Client: What chemical problem does this site on VP5, from Microviridae, pose for a nanobody?

Consultant: It mixes oily side chains with polar and charged ones across helices and loops. A binder has to cover the first kind without burying the second unpartnered. Every structure and outcome here is computed by a prediction model, and none is measured.

Client: Here is the target: MILNIYAIRDTKSGYMNPTFELNDAVAMRNFQYACQQTDSMLFACASDFELYQIGWYNTETGSIEDGIPHRFLCSGTDAVMAELNKKE

And the starting nanobody: QVQLVESGGGLVQAGGSLRLSCAASGLTLSSRLSGWFRQAPGKEREFVAAIAINGGPLYADSVKGRFTISRDNSKNTQYLQMNSLKPEDTAVYYCAAVALGGRGGGRLFDYWGQGTQVTVSS

Predicted structure:
């Protein structure tokens, strides 16, 4: 099977440790949750963080392929704004 | 004991300007996300603007370009400069701040002021 490789880019320091996820929906959900933890750097400085797909991983062969250019999915600002726009 | 005290509301003609202030005590605004919500009669409370710890502003689409949020850390006070006001901006405006260690996926803001009325006449 092919998994997508995702990484959060900190615009101040570079890419954080990657994760391997089935699809964009899973990666975006996990990123949004992390950006909504109010004691985290991802929340405090949300505009510094961006979610990218950076490659693919073949679980049958162990092969990793680089996805250049990296594909932007969303920003930390987008994730925080989604939470701020929720109705009570 | 936490207090958020809004001021600067009032009656203004359409196209006019107001500046809201929110003075905080019992918490430090620069250590958390803080901002403004508003509630018009018969409507749910809605997000207006917020300012992050790093000073980065966030705005609702309906106010972007007209409103400016800022914070004076030495006075522990945040401000909302409201320009080009419209009758649909009429609402009670609430200052709000996030509690540290708040919940993911729920309401972020635990501290609220009592509100200040803004009325924009046509």
């Amino acid at each position: 099977m092919i998994l997508n490789i995702y990484a959060i880019r900190d615009t101040k320091s570079g890419y954080m440790n990657p994760t391997f996820e089935l699809n964009d929906a899973v990666a975006m959900r996990n990123f949004q949750y992390a950006c909504q933890q109010t004691d985290s750097m991802l929340f405090a400085c949300a505009s510094d963080f961006e979610l990218y797909q950076i490659g693919w991983y073949n679980t049958e062969t162990g092969s990793i392929e680089d996805g250049i250019p990296h594909r932007f999915l969303c920003s930390g600002t987008d994730a925080v704004m989604a939470e701020l726009n929720k109705k009570e | 004991q936490v207090q958020l005290v809004e001021s600067g509301g009032g009656l203004v003609q359409a196209g006019g300007s107001l500046r809201l202030s929110c003075a905080a005590s019992g918490l430090t605004l620069s250590s958390r996300l803080s901002g403004w919500f508003r509630q018009a009669p018969g409507k749910e409370r809605e997000f207006v603007a917020a300012i992050a710890i790093n000073g980065g502003p966030l705005y609702a689409d309906s106010v972007k370009g007209r409103f400016t949020i800022s914070r004076d850390n030495s006075k522990n006070t945040q401000y909302l400069q409201m320009n080009s006001l419209k009758p649909e901006d009429t609402a009670v405006y609430y200052c709000a701040a996030v509690a540290l260690g708040g919940r993911g996926g729920g309401r972020l803001f635990d501290y609220w002021g009592q509100g200040t009325q803004v009325t924009v006449s046509s």

Consultant: Numbering runs sequentially along each chain, with no antibody scheme. This nanobody begins without a reliable predicted placement on VP5.

Client: What does the replacement G106→L in the binder's CDR3 do?

Consultant: No real change is predicted. The nanobody has no settled position with either glycine or leucine, so the start remains the working design.

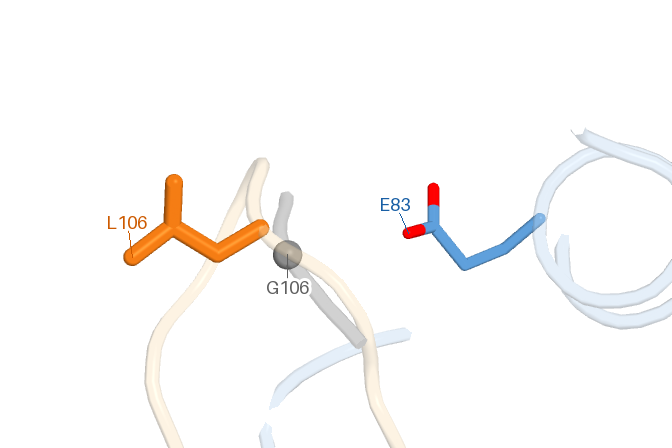
G106→L near target E83, with the old side chain gray, the new one orange and target residues blue. Throughout, dashed lines are the polar contacts of just the one model drawn; the discussion ignores those that don't recur across predictions.

Client: What about I53→Q/Y59→V/L100→P, two in CDR2 and one in CDR3?

Consultant: That is a predicted gain, and it becomes the working design. A defined interface appears, with Q53 lying against target A44 and their backbones hydrogen bonded. V59 only grazes target M81, and P100 makes no lasting contact. Since the replacements come together, none can take the credit alone.

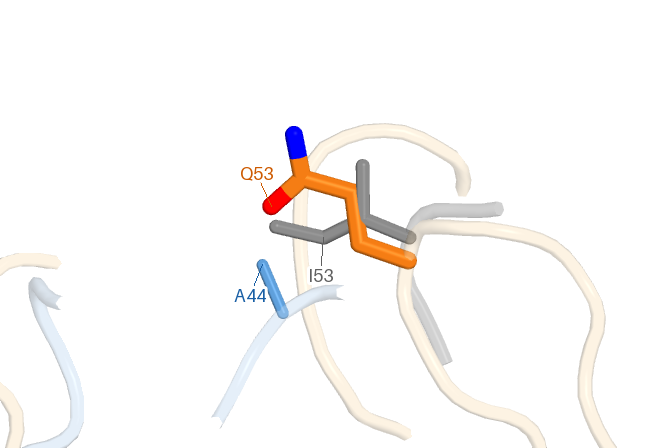
I53→Q beside target A44.

Client: And L108→Y in CDR3?

Consultant: It is expected to hurt badly. Leucine rests against target F43, whereas with tyrosine the model cannot place the nanobody reliably. A larger ring with a polar tip probably fits this oily contact poorly, so leucine stays.

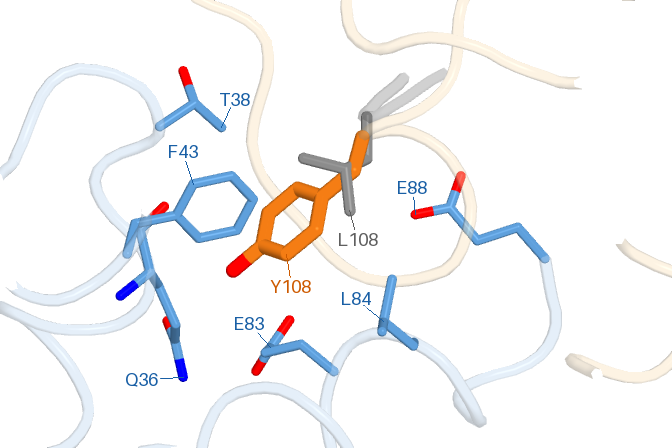
L108→Y among target residues including F43, E83 and L84.

Client: How does G101→V, in the same loop, fare?

Consultant: A large predicted loss. Glycine just brushes target T38, and valine leaves the complex undefined. Branching close to the backbone may restrict a shape the loop needs.

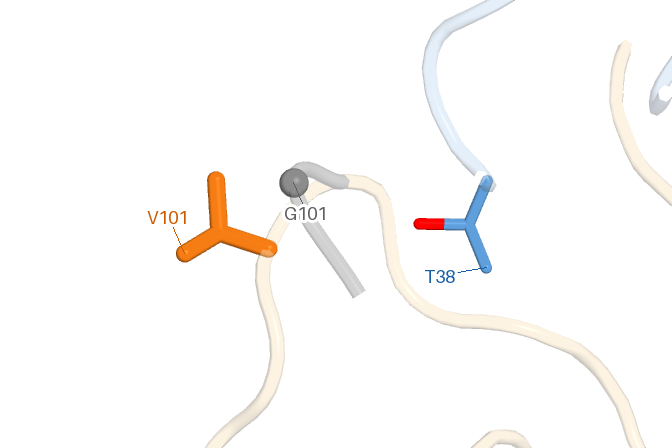
G101→V near target T38.

Client: What happens next door, with G102→Y?

Consultant: This variant is expected to be a much weaker binder. G102 also skims target T38, and the placement becomes uncertain with tyrosine. The ring may lack room, or the loop may need glycine's flexibility.

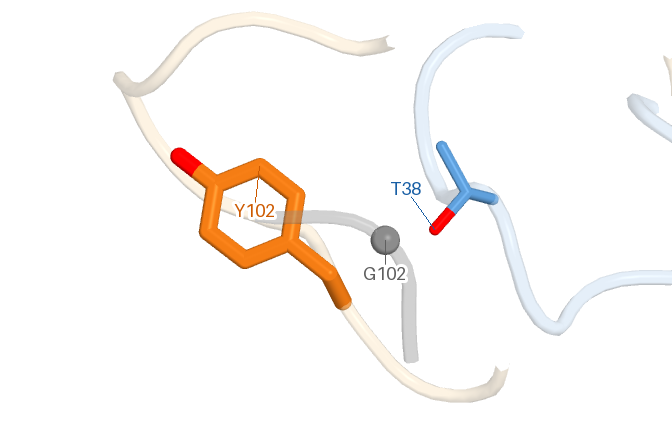
G102→Y near target T38, with the variant laid onto the earlier design's pose.

Client: Suppose we take N54→Y/G102→Y/R107→K, across CDR2 and CDR3?

Consultant: The set is predicted to impair binding. N54 shares a backbone hydrogen bond with target A44, leans on C45 and hydrogen bonds to S47, while binder G102 and R107 lightly touch target T38 and E88. No dependable arrangement survives. G102→Y is harmful alone, so we can't assign blame to the other two.

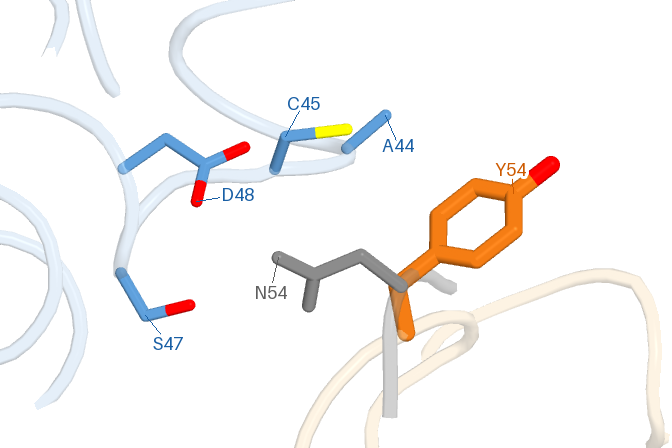
N54→Y beside target A44, C45, S47 and D48.

Client: What does A52→L in CDR2 give?

Consultant: A large predicted gain, which we carry forward in the working design. Alanine hardly reaches target A44, but leucine settles against A46 and S47. The longer nonpolar side chain likely fills space that a methyl group leaves empty.

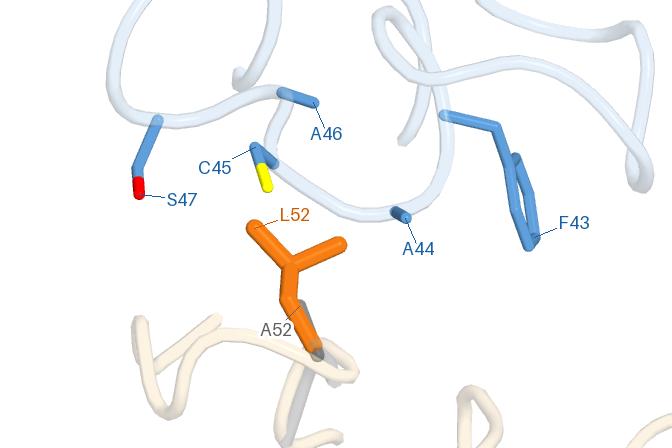
A52→L beside the target stretch from F43 to S47.

Client: And A50→M, also in CDR2?

Consultant: That is expected to hurt severely. Alanine makes glancing contact with target L84, and methionine leaves no credible docking. I infer that there is little spare room here, however well methionine suits an oily neighbor chemically.

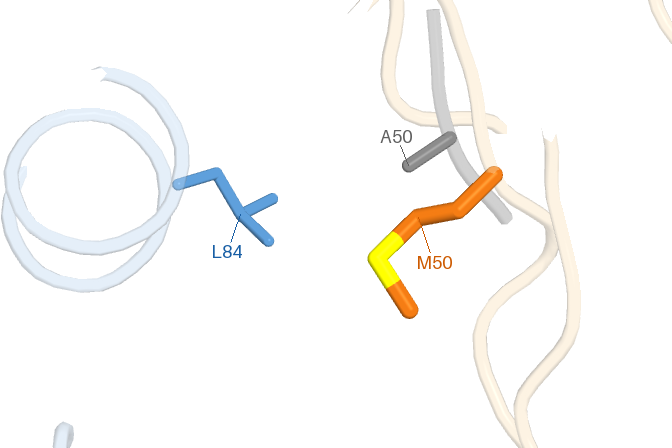
A50→M near target L84.

Client: How about F109→R in CDR3?

Consultant: Binding is predicted to be greatly impaired. Phenylalanine lies against target L84, and with arginine the interface no longer holds together in the model. Trading a hydrophobic ring for a charge probably spoils that contact.

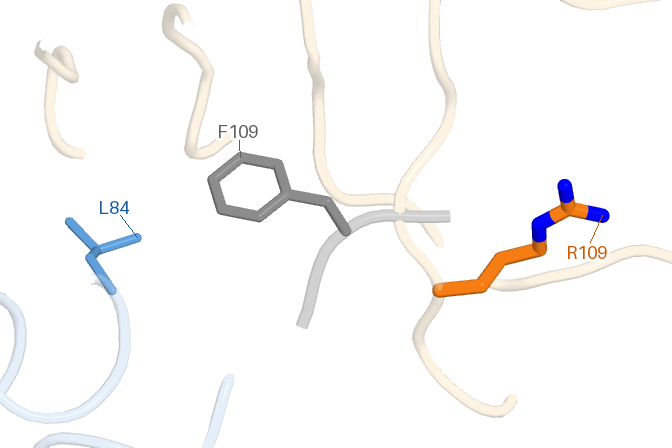
F109→R near target L84, with the variant laid onto the earlier design's pose.

Client: What comes of A99→D in that loop?

Consultant: It is expected to help, and it joins the working design. Alanine has no persistent target contact, and aspartate only brushes target T38, too little to explain the gain. An effect on loop shape is possible.

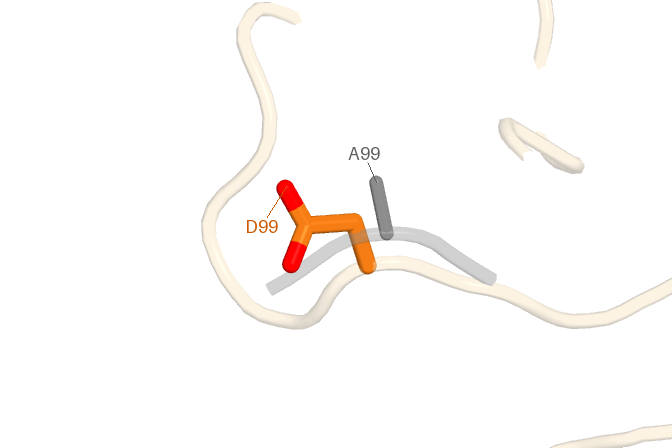
A99→D, with no target residue close enough to draw.

Client: What about G56→S/V98→T/G101→R, spanning CDR2 and CDR3?

Consultant: The prediction is essentially unchanged, so the working design stands. S56 turns a faint touch on target S47 into a hydrogen bond. T98 keeps valine's contact with target T38 and adds F43. R101 gives up the backbone hydrogen bond that glycine now makes to T38 and only grazes target D39, so glycine is not indispensable here.

Elsewhere, binder D99 and R103 gain backbone hydrogen bonds to T38, and R103 also rests against it. But binder F37 loses target E88, binder E44 loses its salt bridge to target K87, and binder N54 loses its hydrogen bond to target D48. The exchanges appear to cancel.

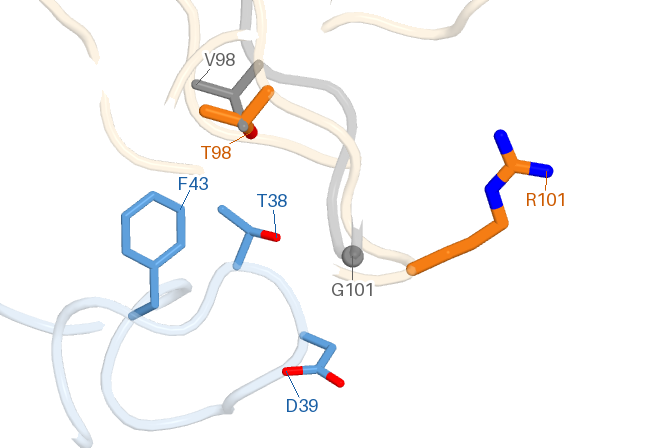
V98→T/G101→R near target T38, D39 and F43.

Client: And L33→R/L58→Y/R107→H, one in each CDR?

Consultant: Together they bring a heavy predicted loss. L33 covers target F43, L58 nestles among target T77, V80, M81 and L84, and R107 skims target E88. The variant has no trustworthy placement. Swapping leucines for larger, more polar residues on hydrophobic surface is a plausible cause, though no replacement is isolated.

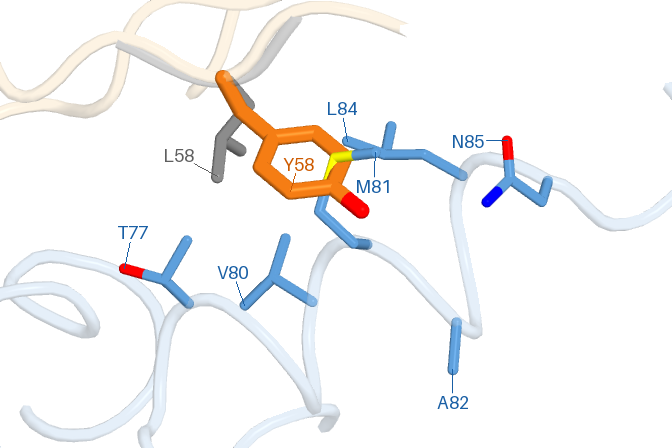
L58→Y near target T77, V80, M81 and L84, with the variant laid onto the earlier design's pose.

Client: How does G56→S/V59→Y/V98→T compare?

Consultant: It comes out about level in the predictions and isn't kept. S56 again bonds to target S47, and position 59 grazes target M81 as either residue. T98 lets go of target T38 and just reaches F43. Binder P100 picks up target D39, while binder N54 again loses D48.

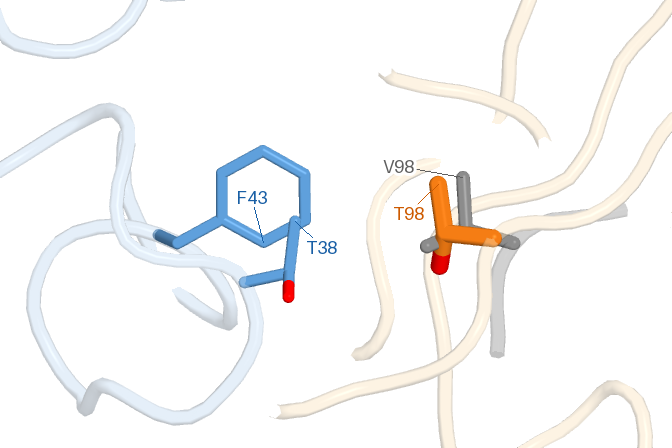
V98→T near target T38 and F43.

Client: What about G56→S by itself?

Consultant: It is expected neither to help nor to hurt, so glycine stays. Serine's hydroxyl offers target S47 a hydrogen bond, and binder V98 and P100 gain contact with target F43 and D39. However, binder L52 slips off S47 and N54 loses its bond to D48. A new hydrogen bond can apparently cost as much as it brings.

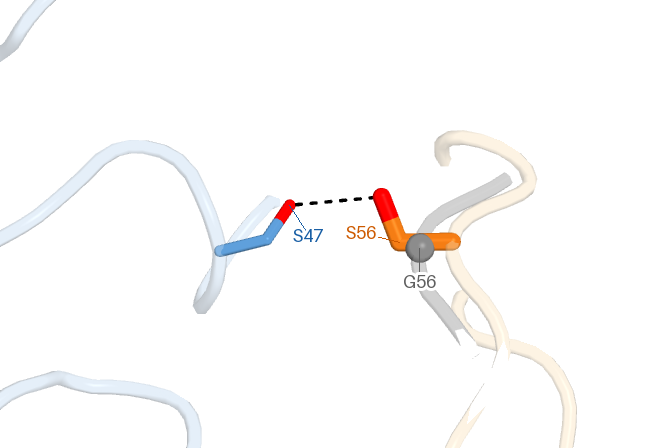
G56→S beside target S47.

Client: And S34→T in CDR1?

Consultant: No appreciable shift is predicted. Neither residue keeps in contact with the target, so the extra methyl probably has nothing to offer, and serine remains.

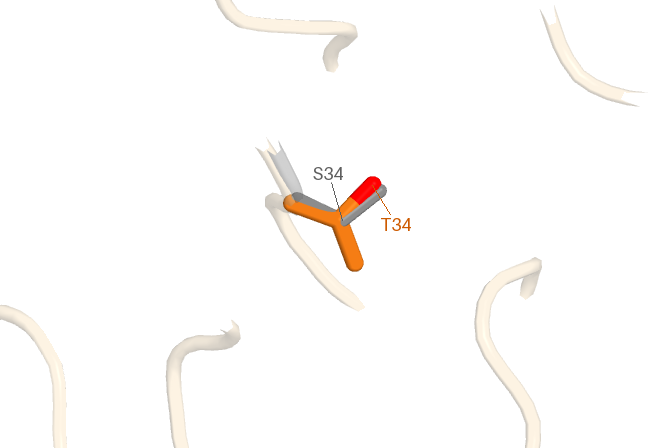
S34→T, with no target residue close enough to draw.

Client: What is the result of L52→P/D99→E/L108→Y?

Consultant: A far weaker binder is expected. L52 sits against target A46 and S47, D99 brushes target T38, and L108 now touches target E83 as well as F43. After the replacements the model finds no firm arrangement. Tyrosine at 108 could suffice, given its earlier result, so the proline and glutamate can't be judged separately.

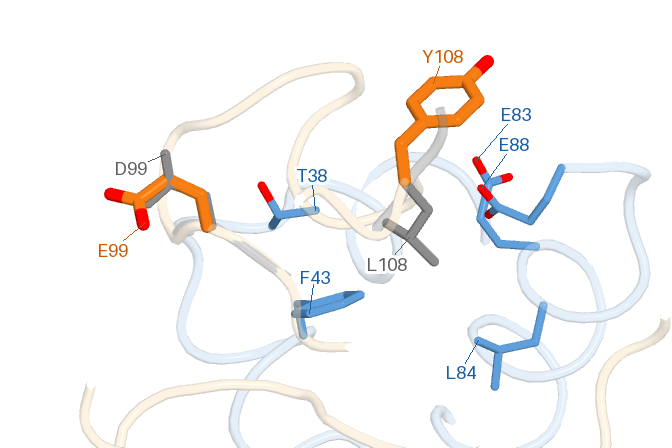
L108→Y/D99→E near target T38, F43 and E83, with the variant laid onto the earlier design's pose.

Client: What does L52→I in CDR2 do?

Consultant: It is predicted to impair binding sharply. Leucine's close fit against target A46 and S47 gives way to faint touches on F43, A44, A46 and T77. Binder V98 gains target F43, but Q53 loses its backbone bond to target A44, and N54 its bonds to S47 and D48. The isomers are equally large, so isoleucine's earlier branch point probably nudges CDR2 out of position.

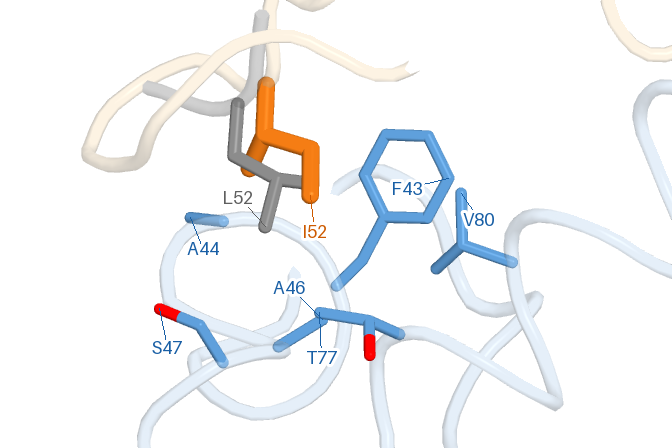
L52→I among target residues including A44, A46 and S47.

Client: Which design is best overall?

Consultant: The one carrying A52→L/I53→Q/Y59→V/A99→D/L100→P. It is expected to be a much stronger binder than the start, and its modelled interface is confident.

Its sequence is: QVQLVESGGGLVQAGGSLRLSCAASGLTLSSRLSGWFRQAPGKEREFVAAILQNGGPLVADSVKGRFTISRDNSKNTQYLQMNSLKPEDTAVYYCAAVDPGGRGGGRLFDYWGQGTQVTVSS

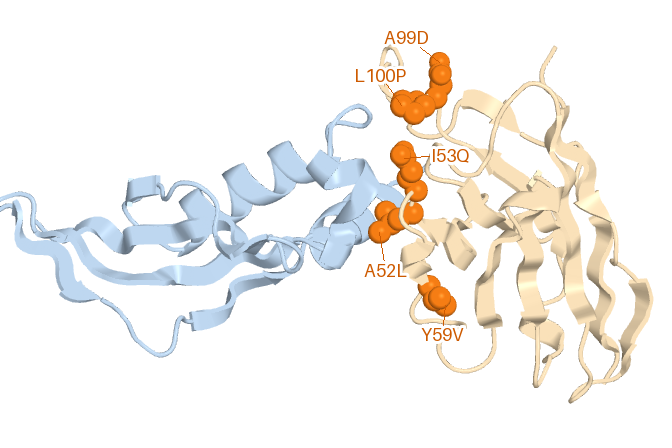
The whole final complex, with the target pale blue, the binder pale orange and side chains that differ from the start as orange spheres.

Client: So what does this target want from a binder?

Consultant: The predictions favor well-fitted hydrophobic side chains over its helices. Binder L33 and L108 cover target F43, while binder F47, L58 and F109 gather around target L84. In CDR2 they favor leucine at 52, with Q53 and N54 bonding to the backbone of target A44, and N54's small polar side chain suiting S47 and D48.

At the edges, binder V98 and G101 meet target T38, and aspartate is preferred to alanine at 99. The framework takes part too, with F37 and W112 against target E88 and the acidic E44 paired with target K87.

The predictions argue against extra bulk at binder positions 50, 102 and 108, arginine in place of the ring at 109, and branching next to the backbone at 52 and 101. They also give no reason to add a hydrogen bond that displaces existing contacts.